# Nanobody recognition of bacterial dihydrofolate reductase

The target was a bacterial dihydrofolate reductase: MNITLIAAASENSVIGRKGAIPWKLPEDFRHFHVVTTGKPIIMGRKTHESIGRVLPGRRNIVVTRQDMEIDGCEVVHSIEEAIALLERDGVEEACVIGGGEIYAQALPFATHIDLTRVHMDVPNGDAFFPAFSGTEWREVSRQRHEADEEHAVPFTFLLYEKK

The starting nanobody, numbered sequentially like the target, was: QWQLVESGGGLVQAGGSLRLSCTASGFSSRILLMGWYRQTAGNEREWVAFIFDDGEAHYADSVKGRFTISRDNAKNTVYLQMNSLKPEDTAVYYCAAQDREDLYVEHWGQGTPVTVSS

Backbone model:
Amino acid sequence: MNITLIAAASENSVIGRKGAIPWKLPEDFRHFHVVTTGKPIIMGRKTHESIGRVLPGRRNIVVTRQDMEIDGCEVVHSIEEAIALLERDGVEEACVIGGGEIYAQALPFATHIDLTRVHMDVPNGDAFFPAFSGTEWREVSRQRHEADEEHAVPFTFLLYEKK
Amino acid sequence: QWQLVESGGGLVQAGGSLRLSCTASGFSSRILLMGWYRQTAGNEREWVAFIFDDGEAHYADSVKGRFTISRDNAKNTVYLQMNSLKPEDTAVYYCAAQDREDLYVEHWGQGTPVTVSS
Repeated sequence: MNITLIAAASENSVIGRKGAIPWKLPEDFRHFHVVTTGKPIIMGRKTHESIGRVLPGRRNIVVTRQDMEIDGCEVVHSIEEAIALLERDGVEEACVIGGGEIYAQALPFATHIDLTRVHMDVPNGDAFFPAFSGTEWREVSRQRHEADEEHAVPFTFLLYEKK
Repeated sequence: QWQLVESGGGLVQAGGSLRLSCTASGFSSRILLMGWYRQTAGNEREWVAFIFDDGEAHYADSVKGRFTISRDNAKNTVYLQMNSLKPEDTAVYYCAAQDREDLYVEHWGQGTPVTVSS
């Protein structure tokens, strides 16, 4: 099964601040929508709460240690449980969509990292994308986008494949 | 203020065709994404197709080659041409849209029923 970590992170690796995404990038939303639609998405409880709804057209899998039910979602208690569930169902591709703790827990199992590098520094971030090694990961594509009328900062789409 | 109105649903025999349309109004900015989803009784809502404002279109595997999505940006209208219809395509079809101002909020229509008889 291919497991992709999909994220947007600042130059200082911030993915969140005070429970929100610190930028507005329509092309990054477009990219996220294209990559994730039709695939299971794995997220932490805080990420689900920040989104505030079930994302349509995708299996929404929420990782939490709490015994709870979330309407429209499948609740599991670990990344390993999410992977086992999806493998049992014959799933070929899944996406991990955050947050920082879930990215870190999923990184050992990941086959791809689909990272949007947002070319700004974000002070006082409270959620971060984990560090990953260039000795273990190969950059397989790169596409830079300049700032424009709808994008206040430049950003680069980076795809990495596990060596 | 946002309104999405679907039309074109109905009863059709297997192998037939239908064309759905959905017109969006009340948007203050350009609509980034329009799409179609469907739902059968007792099941989750399934994506069918979506199309961006530049015409880039994507399809679920179950409809690829049979369905075509298109849009008219001047009219804020999305179409779904459904050919070679099967009884399995029977569902309520919902239109969805997202504008460039509120990227993470989806707006939905009320749905239009499609029945494909064998």

All structures and effects on binding were computed, and none was tested experimentally.

## Round 1: A57S and E101G

The binder's Ala57, in CDR2, had no steady partner, while Glu101 in CDR3 made a backbone hydrogen bond to target Lys24. Together, A57S and E101G were predicted to render the binder less potent, and the starting design was retained. Ser57 gained no lasting contact and Gly101 kept the bond. The contacts did not explain the loss, although glycine may have made the loop too flexible.

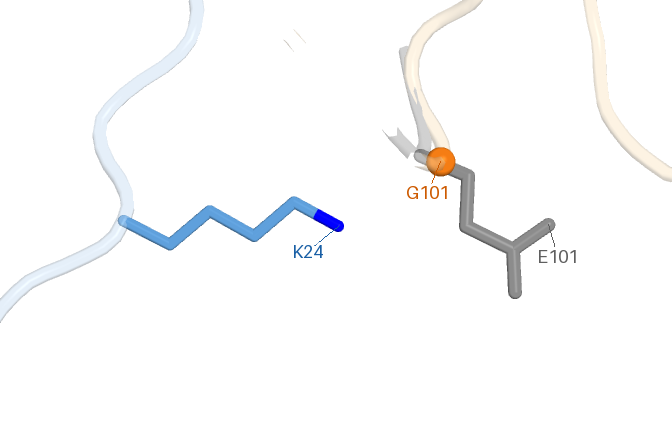
E101G beside target Lys24, with the old side chain in gray, the new residue in orange and the target in blue. Throughout, dashed lines are the polar contacts of just the one model drawn; a bond that most other predictions lack is treated as absent in the text.

## Round 2: R100Y and V105Y

In CDR3, Arg100 formed a salt bridge with target Glu150, and Val105 grazed target Arg53. Predicted binding after R100Y and V105Y was much stronger, and both changes were carried forward. Tyr100 lay against target Pro26 and Glu150 and made a backbone hydrogen bond to Lys24, while the binder's own Arg30 now paired with Glu150. Tyr105 remained peripheral. Aromatic rings pack well against proline, which may explain the gain, though neither change was tested alone.

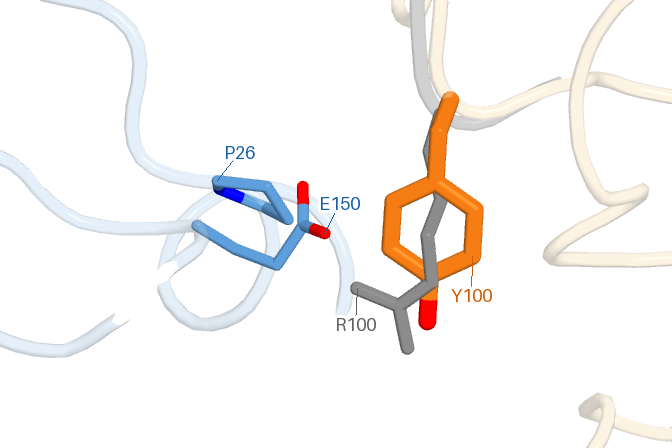
R100Y with target Pro26 and Glu150.

## Round 3: L33V and E101D

Leu33 in CDR1 rested against target Phe29 and His33, and binder Glu101 retained its bond to target Lys24. Given L33V and E101D, modeled binding dropped below that of the best design so far. Val33 only brushed His33, and Asp101 scarcely met Lys24. Valine probably lacked the reach to cover both aromatic rings, although either change could have contributed.

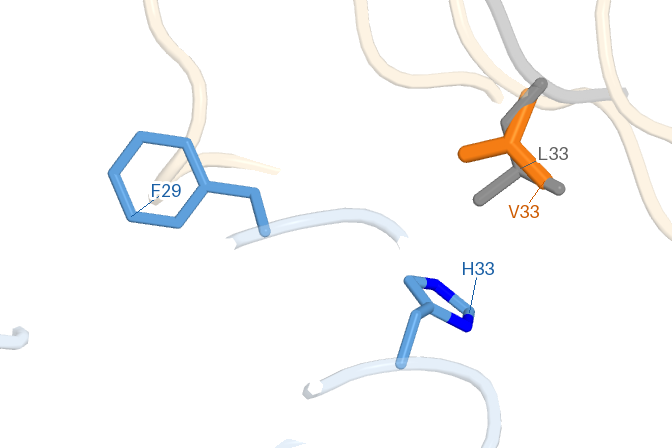
L33V with target Phe29 and His33.

## Round 4: E56D and Y100E

Glu56 in CDR2 formed a salt bridge with target Arg30, while binder Tyr100 contacted target Lys24, Pro26 and Glu150. Once E56D and Y100E were introduced, the computed interaction weakened sharply. No reliable bound arrangement emerged. Plausibly, Glu100 sacrificed ring packing and brought a repelling charge near Glu150, while the shorter Asp56 reached the arginine less easily.

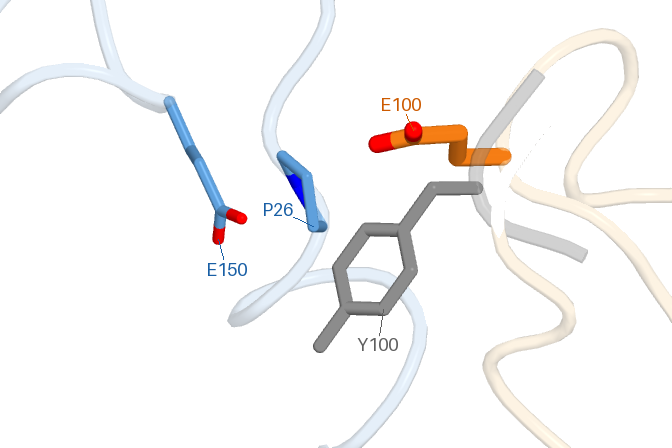
Y100E with target Pro26 and Glu150.

## Round 5: H58A and Y105E

His58 in CDR2 leaned on target Val34, and binder Tyr105 lightly touched target Arg53. With H58A and Y105E present, the binder's hold was predicted to loosen greatly. The complex was too uncertain for contacts to be assigned. Removing the histidine ring may have uncovered Val34, but the added charge at position 105 could also have mattered.

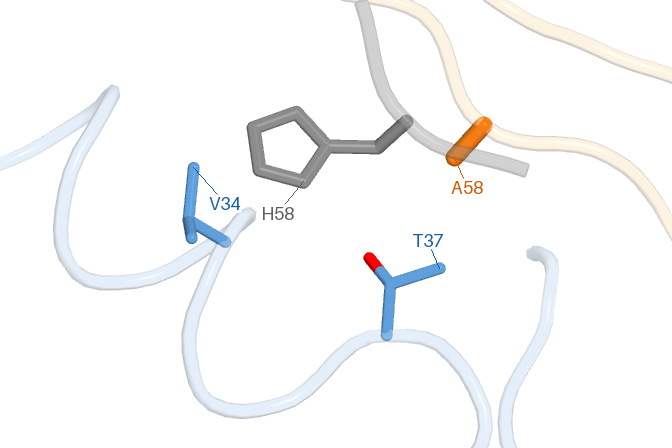
H58A with target Val34 and Thr37.

## Round 6: F52I and Y104F

Phe52 in CDR2 covered target Arg30 and Val34, while Tyr104 in CDR3 met target Phe29 and made a backbone hydrogen bond to Arg53. F52I with Y104F seemed to diminish predicted affinity severely, leaving the round 2 design in place. The binder could not be positioned with confidence. A branched isoleucine may have substituted poorly for the flat ring, though this round could not separate that from the loss of the tyrosine hydroxyl.

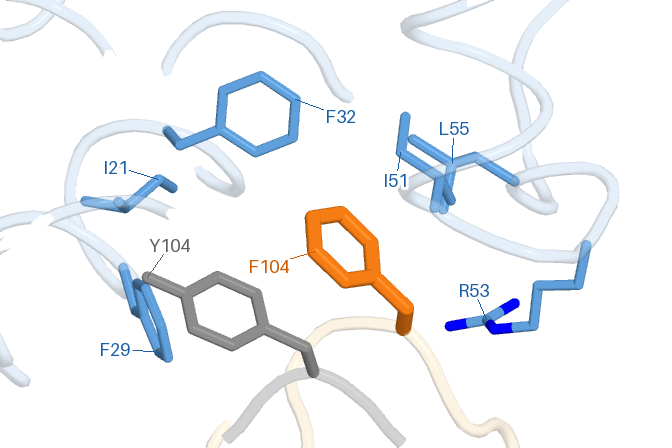
Y104F amid target Ile21, Phe29, Phe32, Ile51, Arg53 and Leu55.

## Round 7: Y104F and Y105T

Binder Tyr104 engaged target Phe29 and Arg53, whereas its neighbor Tyr105 only skimmed Arg53. Y104F and Y105T were predicted to render the binder more potent than the best design so far, and both were kept. Phe104 and Thr105 preserved those contacts, and binder Leu103 lost one with target Lys24, so the contacts did not explain the gain. The hydroxyl at 104 appeared dispensable, making F52I the likelier liability in round 6.

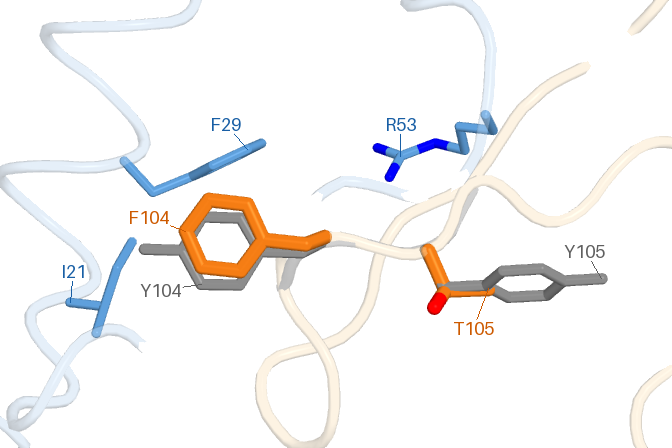
Y104F and Y105T with target Ile21, Phe29 and Arg53.

## Round 8: D54Y and F104Y

Asp54 in CDR2 formed a salt bridge with target Arg30, and binder Phe104 contacted target Phe29 and Arg53. Computed binding after D54Y and F104Y was much weaker. No dependable geometry resulted. Since earlier designs had accommodated Tyr104, replacing the small acid with a bulky neutral ring was the more probable cause.

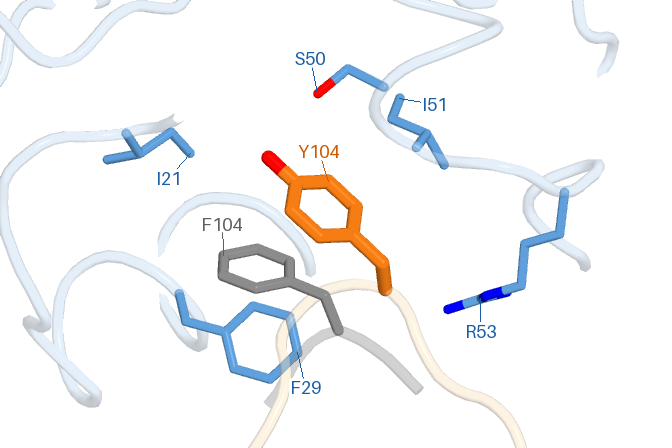
F104Y with target Ile21, Phe29, Ser50, Ile51 and Arg53.

## Round 9: D54I and F104Y

The same binder residues were changed: Asp54, paired with target Arg30, and Phe104, beside target Phe29. Given D54I and F104Y, predicted binding dropped steeply. Ile54 hardly reached the arginine, while Tyr104 kept its backbone bond to target Arg53 but lay against Ile21 instead of Phe29. The missing salt bridge probably mattered, perhaps compounded by the altered ring packing.

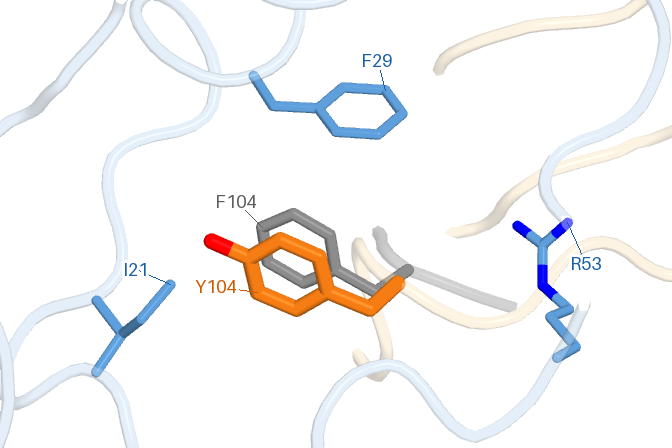
F104Y with target Ile21, Phe29 and Arg53.

## Round 10: F52T and E56Y

Binder Phe52 lay across target Arg30 and Val34, and Glu56 offered that arginine an opposite charge. Once F52T and E56Y were introduced, the modeled interaction weakened greatly. The new contacts could not be established. The pair removed both a broad nonpolar face at 52 and an acid at 56, which presumably spoiled the fit to this target helix.

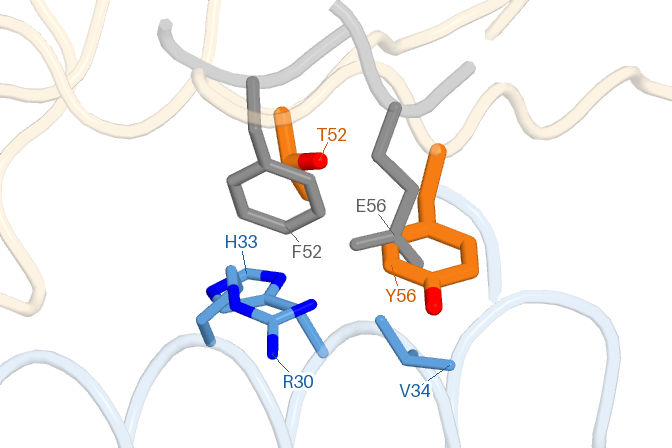
F52T and E56Y with target Arg30, His33 and Val34.

## Round 11: L32S and L33H

In CDR1, Leu32 and Leu33 both touched target Phe29, and Leu33 also met target His33. With L32S and L33H present, the binder's predicted hold loosened markedly. Ser32 had no steady partner, and the new histidine retained only target His33. Despite a few new contacts elsewhere, the CDR3 backbone bonds to target Lys24 disappeared. Polar side chains apparently made a poor cover for Phe29.

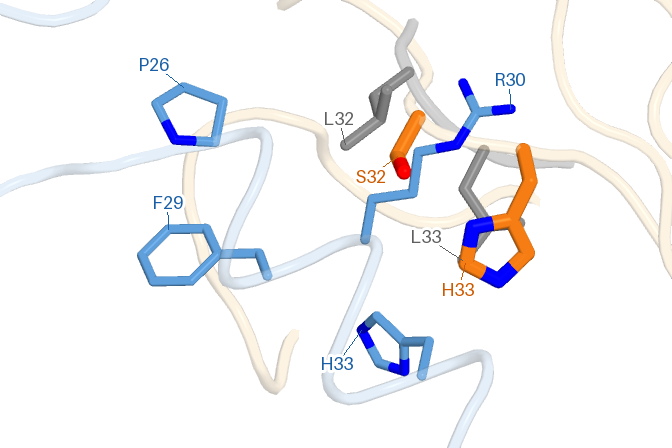
L32S and L33H with target Pro26, Phe29, Arg30 and His33.

## Round 12: Y100W and L103V

Tyr100 and Leu103 of CDR3 both rested on target Pro26, with Leu103 extending to Phe29. Y100W with L103V seemed to diminish computed affinity substantially. Trp100 still met target Pro26 and Glu150 but lacked the backbone bond to Lys24. Val103 lost Pro26, and binder Leu33 lost Phe29. The larger ring and shorter aliphatic chain may together have unseated the loop.

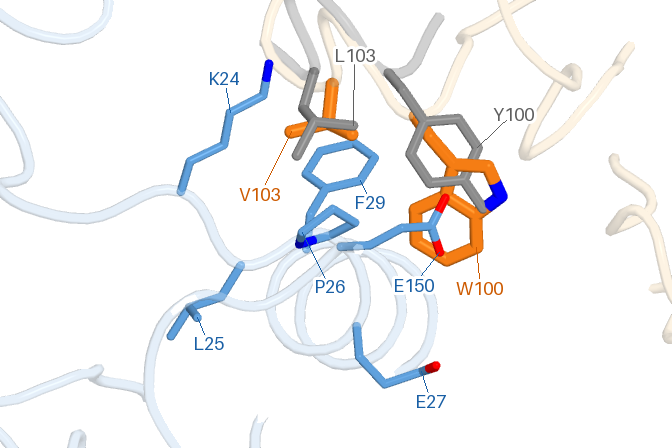
Y100W and L103V with target Lys24, Leu25, Pro26, Glu27, Phe29 and Glu150.

## Round 13: D54Y and L103I

Binder Asp54 paired with target Arg30, while Leu103 spanned target Pro26 and Phe29. D54Y and L103I were predicted to render the binder far less potent than the best design so far. Its placement was uncertain, as in round 8. The shared D54Y again suggested a need for the acid, although isoleucine's different branching could have added a penalty.

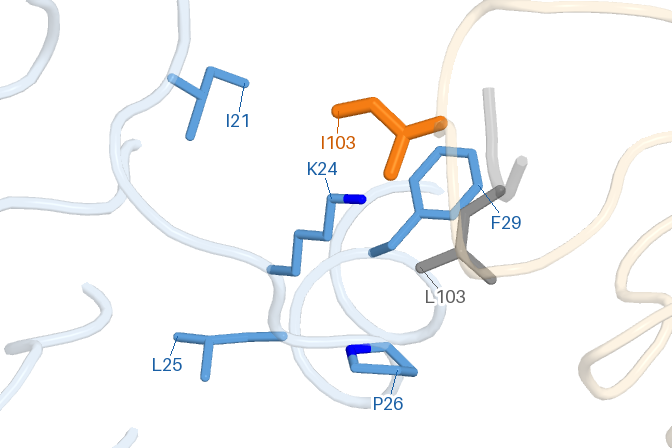
L103I with target Ile21, Lys24, Leu25, Pro26 and Phe29.

## Round 14: D54G and T105E

Binder Asp54 made its salt bridge to target Arg30, and Thr105 had only glancing contact with target Arg53. Modeled binding after D54G and T105E was far weaker. Gly54 made no stable contact, and Glu105 formed no salt bridge with Arg53. Because glycine added no bulk, lost charge was the simplest explanation common to the position 54 variants.

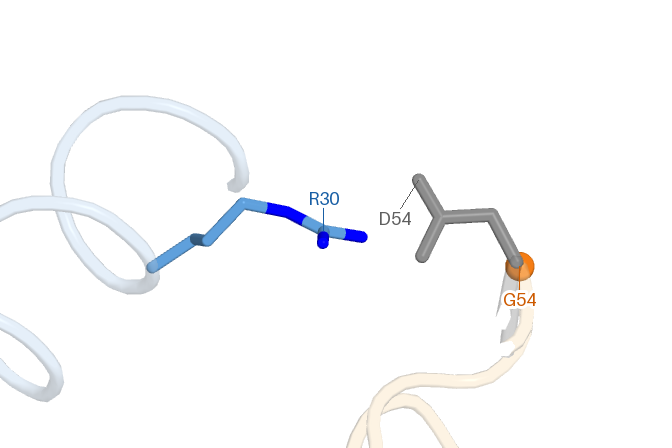
D54G with target Arg30.

## Round 15: L33I and F104I

Binder Leu33 and Phe104 both bordered target Phe29, with Leu33 also touching target His33. Given L33I and F104I, expected binding dropped sharply. Ile33 preserved both contacts, whereas Ile104 kept the backbone bond to target Arg53 but lost Phe29. This suggested that position 104 benefited from an aromatic ring, without excluding a cost from L33I.

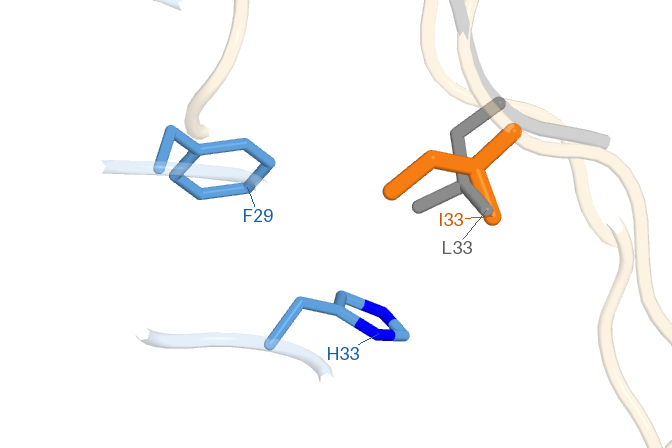
L33I with target Phe29 and His33.

## Round 16: Q98L and F104Y

Gln98 and Phe104 in CDR3 each lay against target Phe29. Once Q98L and F104Y were introduced, the predicted interaction weakened greatly, and the round 7 design still stood. Both new residues reached Phe29, but binder Leu33 no longer did, and Tyr100 and Glu101 lost their backbone bonds to target Lys24. The pair may have displaced the surrounding loops while preserving its own contacts.

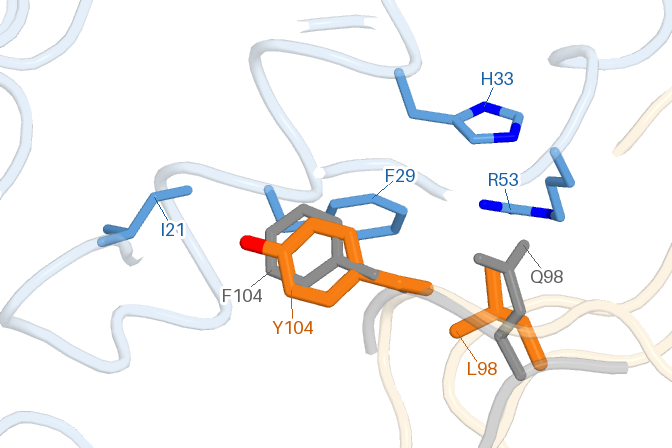
Q98L and F104Y with target Ile21, Phe29, His33 and Arg53.

## Round 17: Q98T and D102N

Binder Gln98 touched target Phe29, while Asp102, also in CDR3, had no consistent partner. With Q98T and D102N present, the binder's hold was predicted to tighten, and both changes were kept. Thr98 still met Phe29 and Asn102 remained unengaged, so the contacts offered no clear cause. A more compact side chain at 98, or less charge in an acidic loop, may have favored the bound shape.

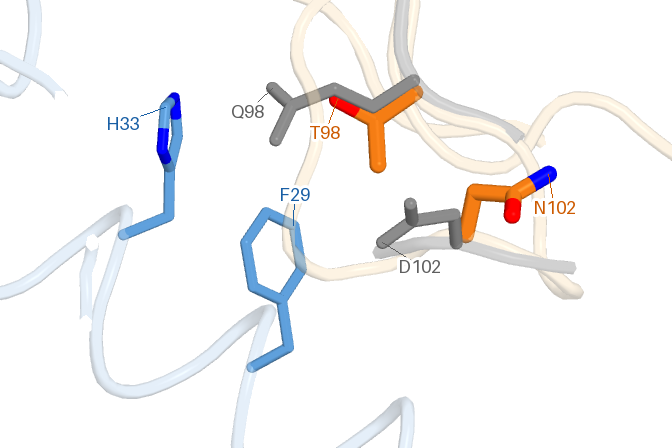
Q98T and D102N with target Phe29 and His33.

## The resulting design and the target's preferences

The best design overall came from round 17. It carried Q98T, R100Y, D102N, Y104F and V105T relative to the start and was predicted to bind far more strongly: QWQLVESGGGLVQAGGSLRLSCTASGFSSRILLMGWYRQTAGNEREWVAFIFDDGEAHYADSVKGRFTISRDNAKNTVYLQMNSLKPEDTAVYYCAATDYENLFTEHWGQGTPVTVSS

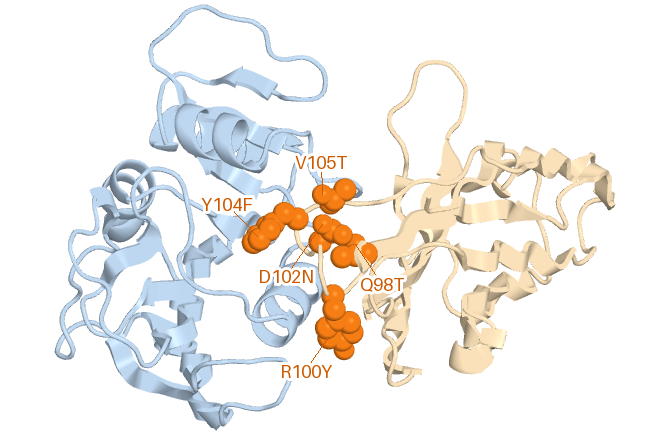
The whole final complex, with the target in pale blue, the binder in pale orange and side chains differing from the start as orange spheres.

The predictions favored close, largely nonpolar packing along the target helix bearing Pro26, Phe29, His33 and Val34. The binder supplied leucines at 32, 33 and 103, rings at 50, 52, 58 and 100, and a compact threonine at 98. Tyr100 and Glu101 secured CDR3 through backbone bonds to target Lys24, as Phe104 did to target Arg53. The favored designs were aromatic at 104, although its packing against Phe29 was not evident in the final complex.

Complementary charges surrounded this patch. Binder Asp53, Asp54 and Glu56 faced target Arg30, binder Glu106 paired with target Arg53, and binder Arg30 met target Glu150. The framework aromatics, never varied, covered target loops: Tyr37 and Trp108 at Pro56, and Trp47 at Thr37 and Gly38.

Because changes came in pairs, individual preferences remained inferences. On that basis, the predictions favored keeping the CDR2 acids and rings, with tyrosine at 100, and avoiding shorter, polar or beta-branched replacements for the interface leucines, glutamate at 100 or 105, and changes that cost CDR3 its backbone bonds to target Lys24.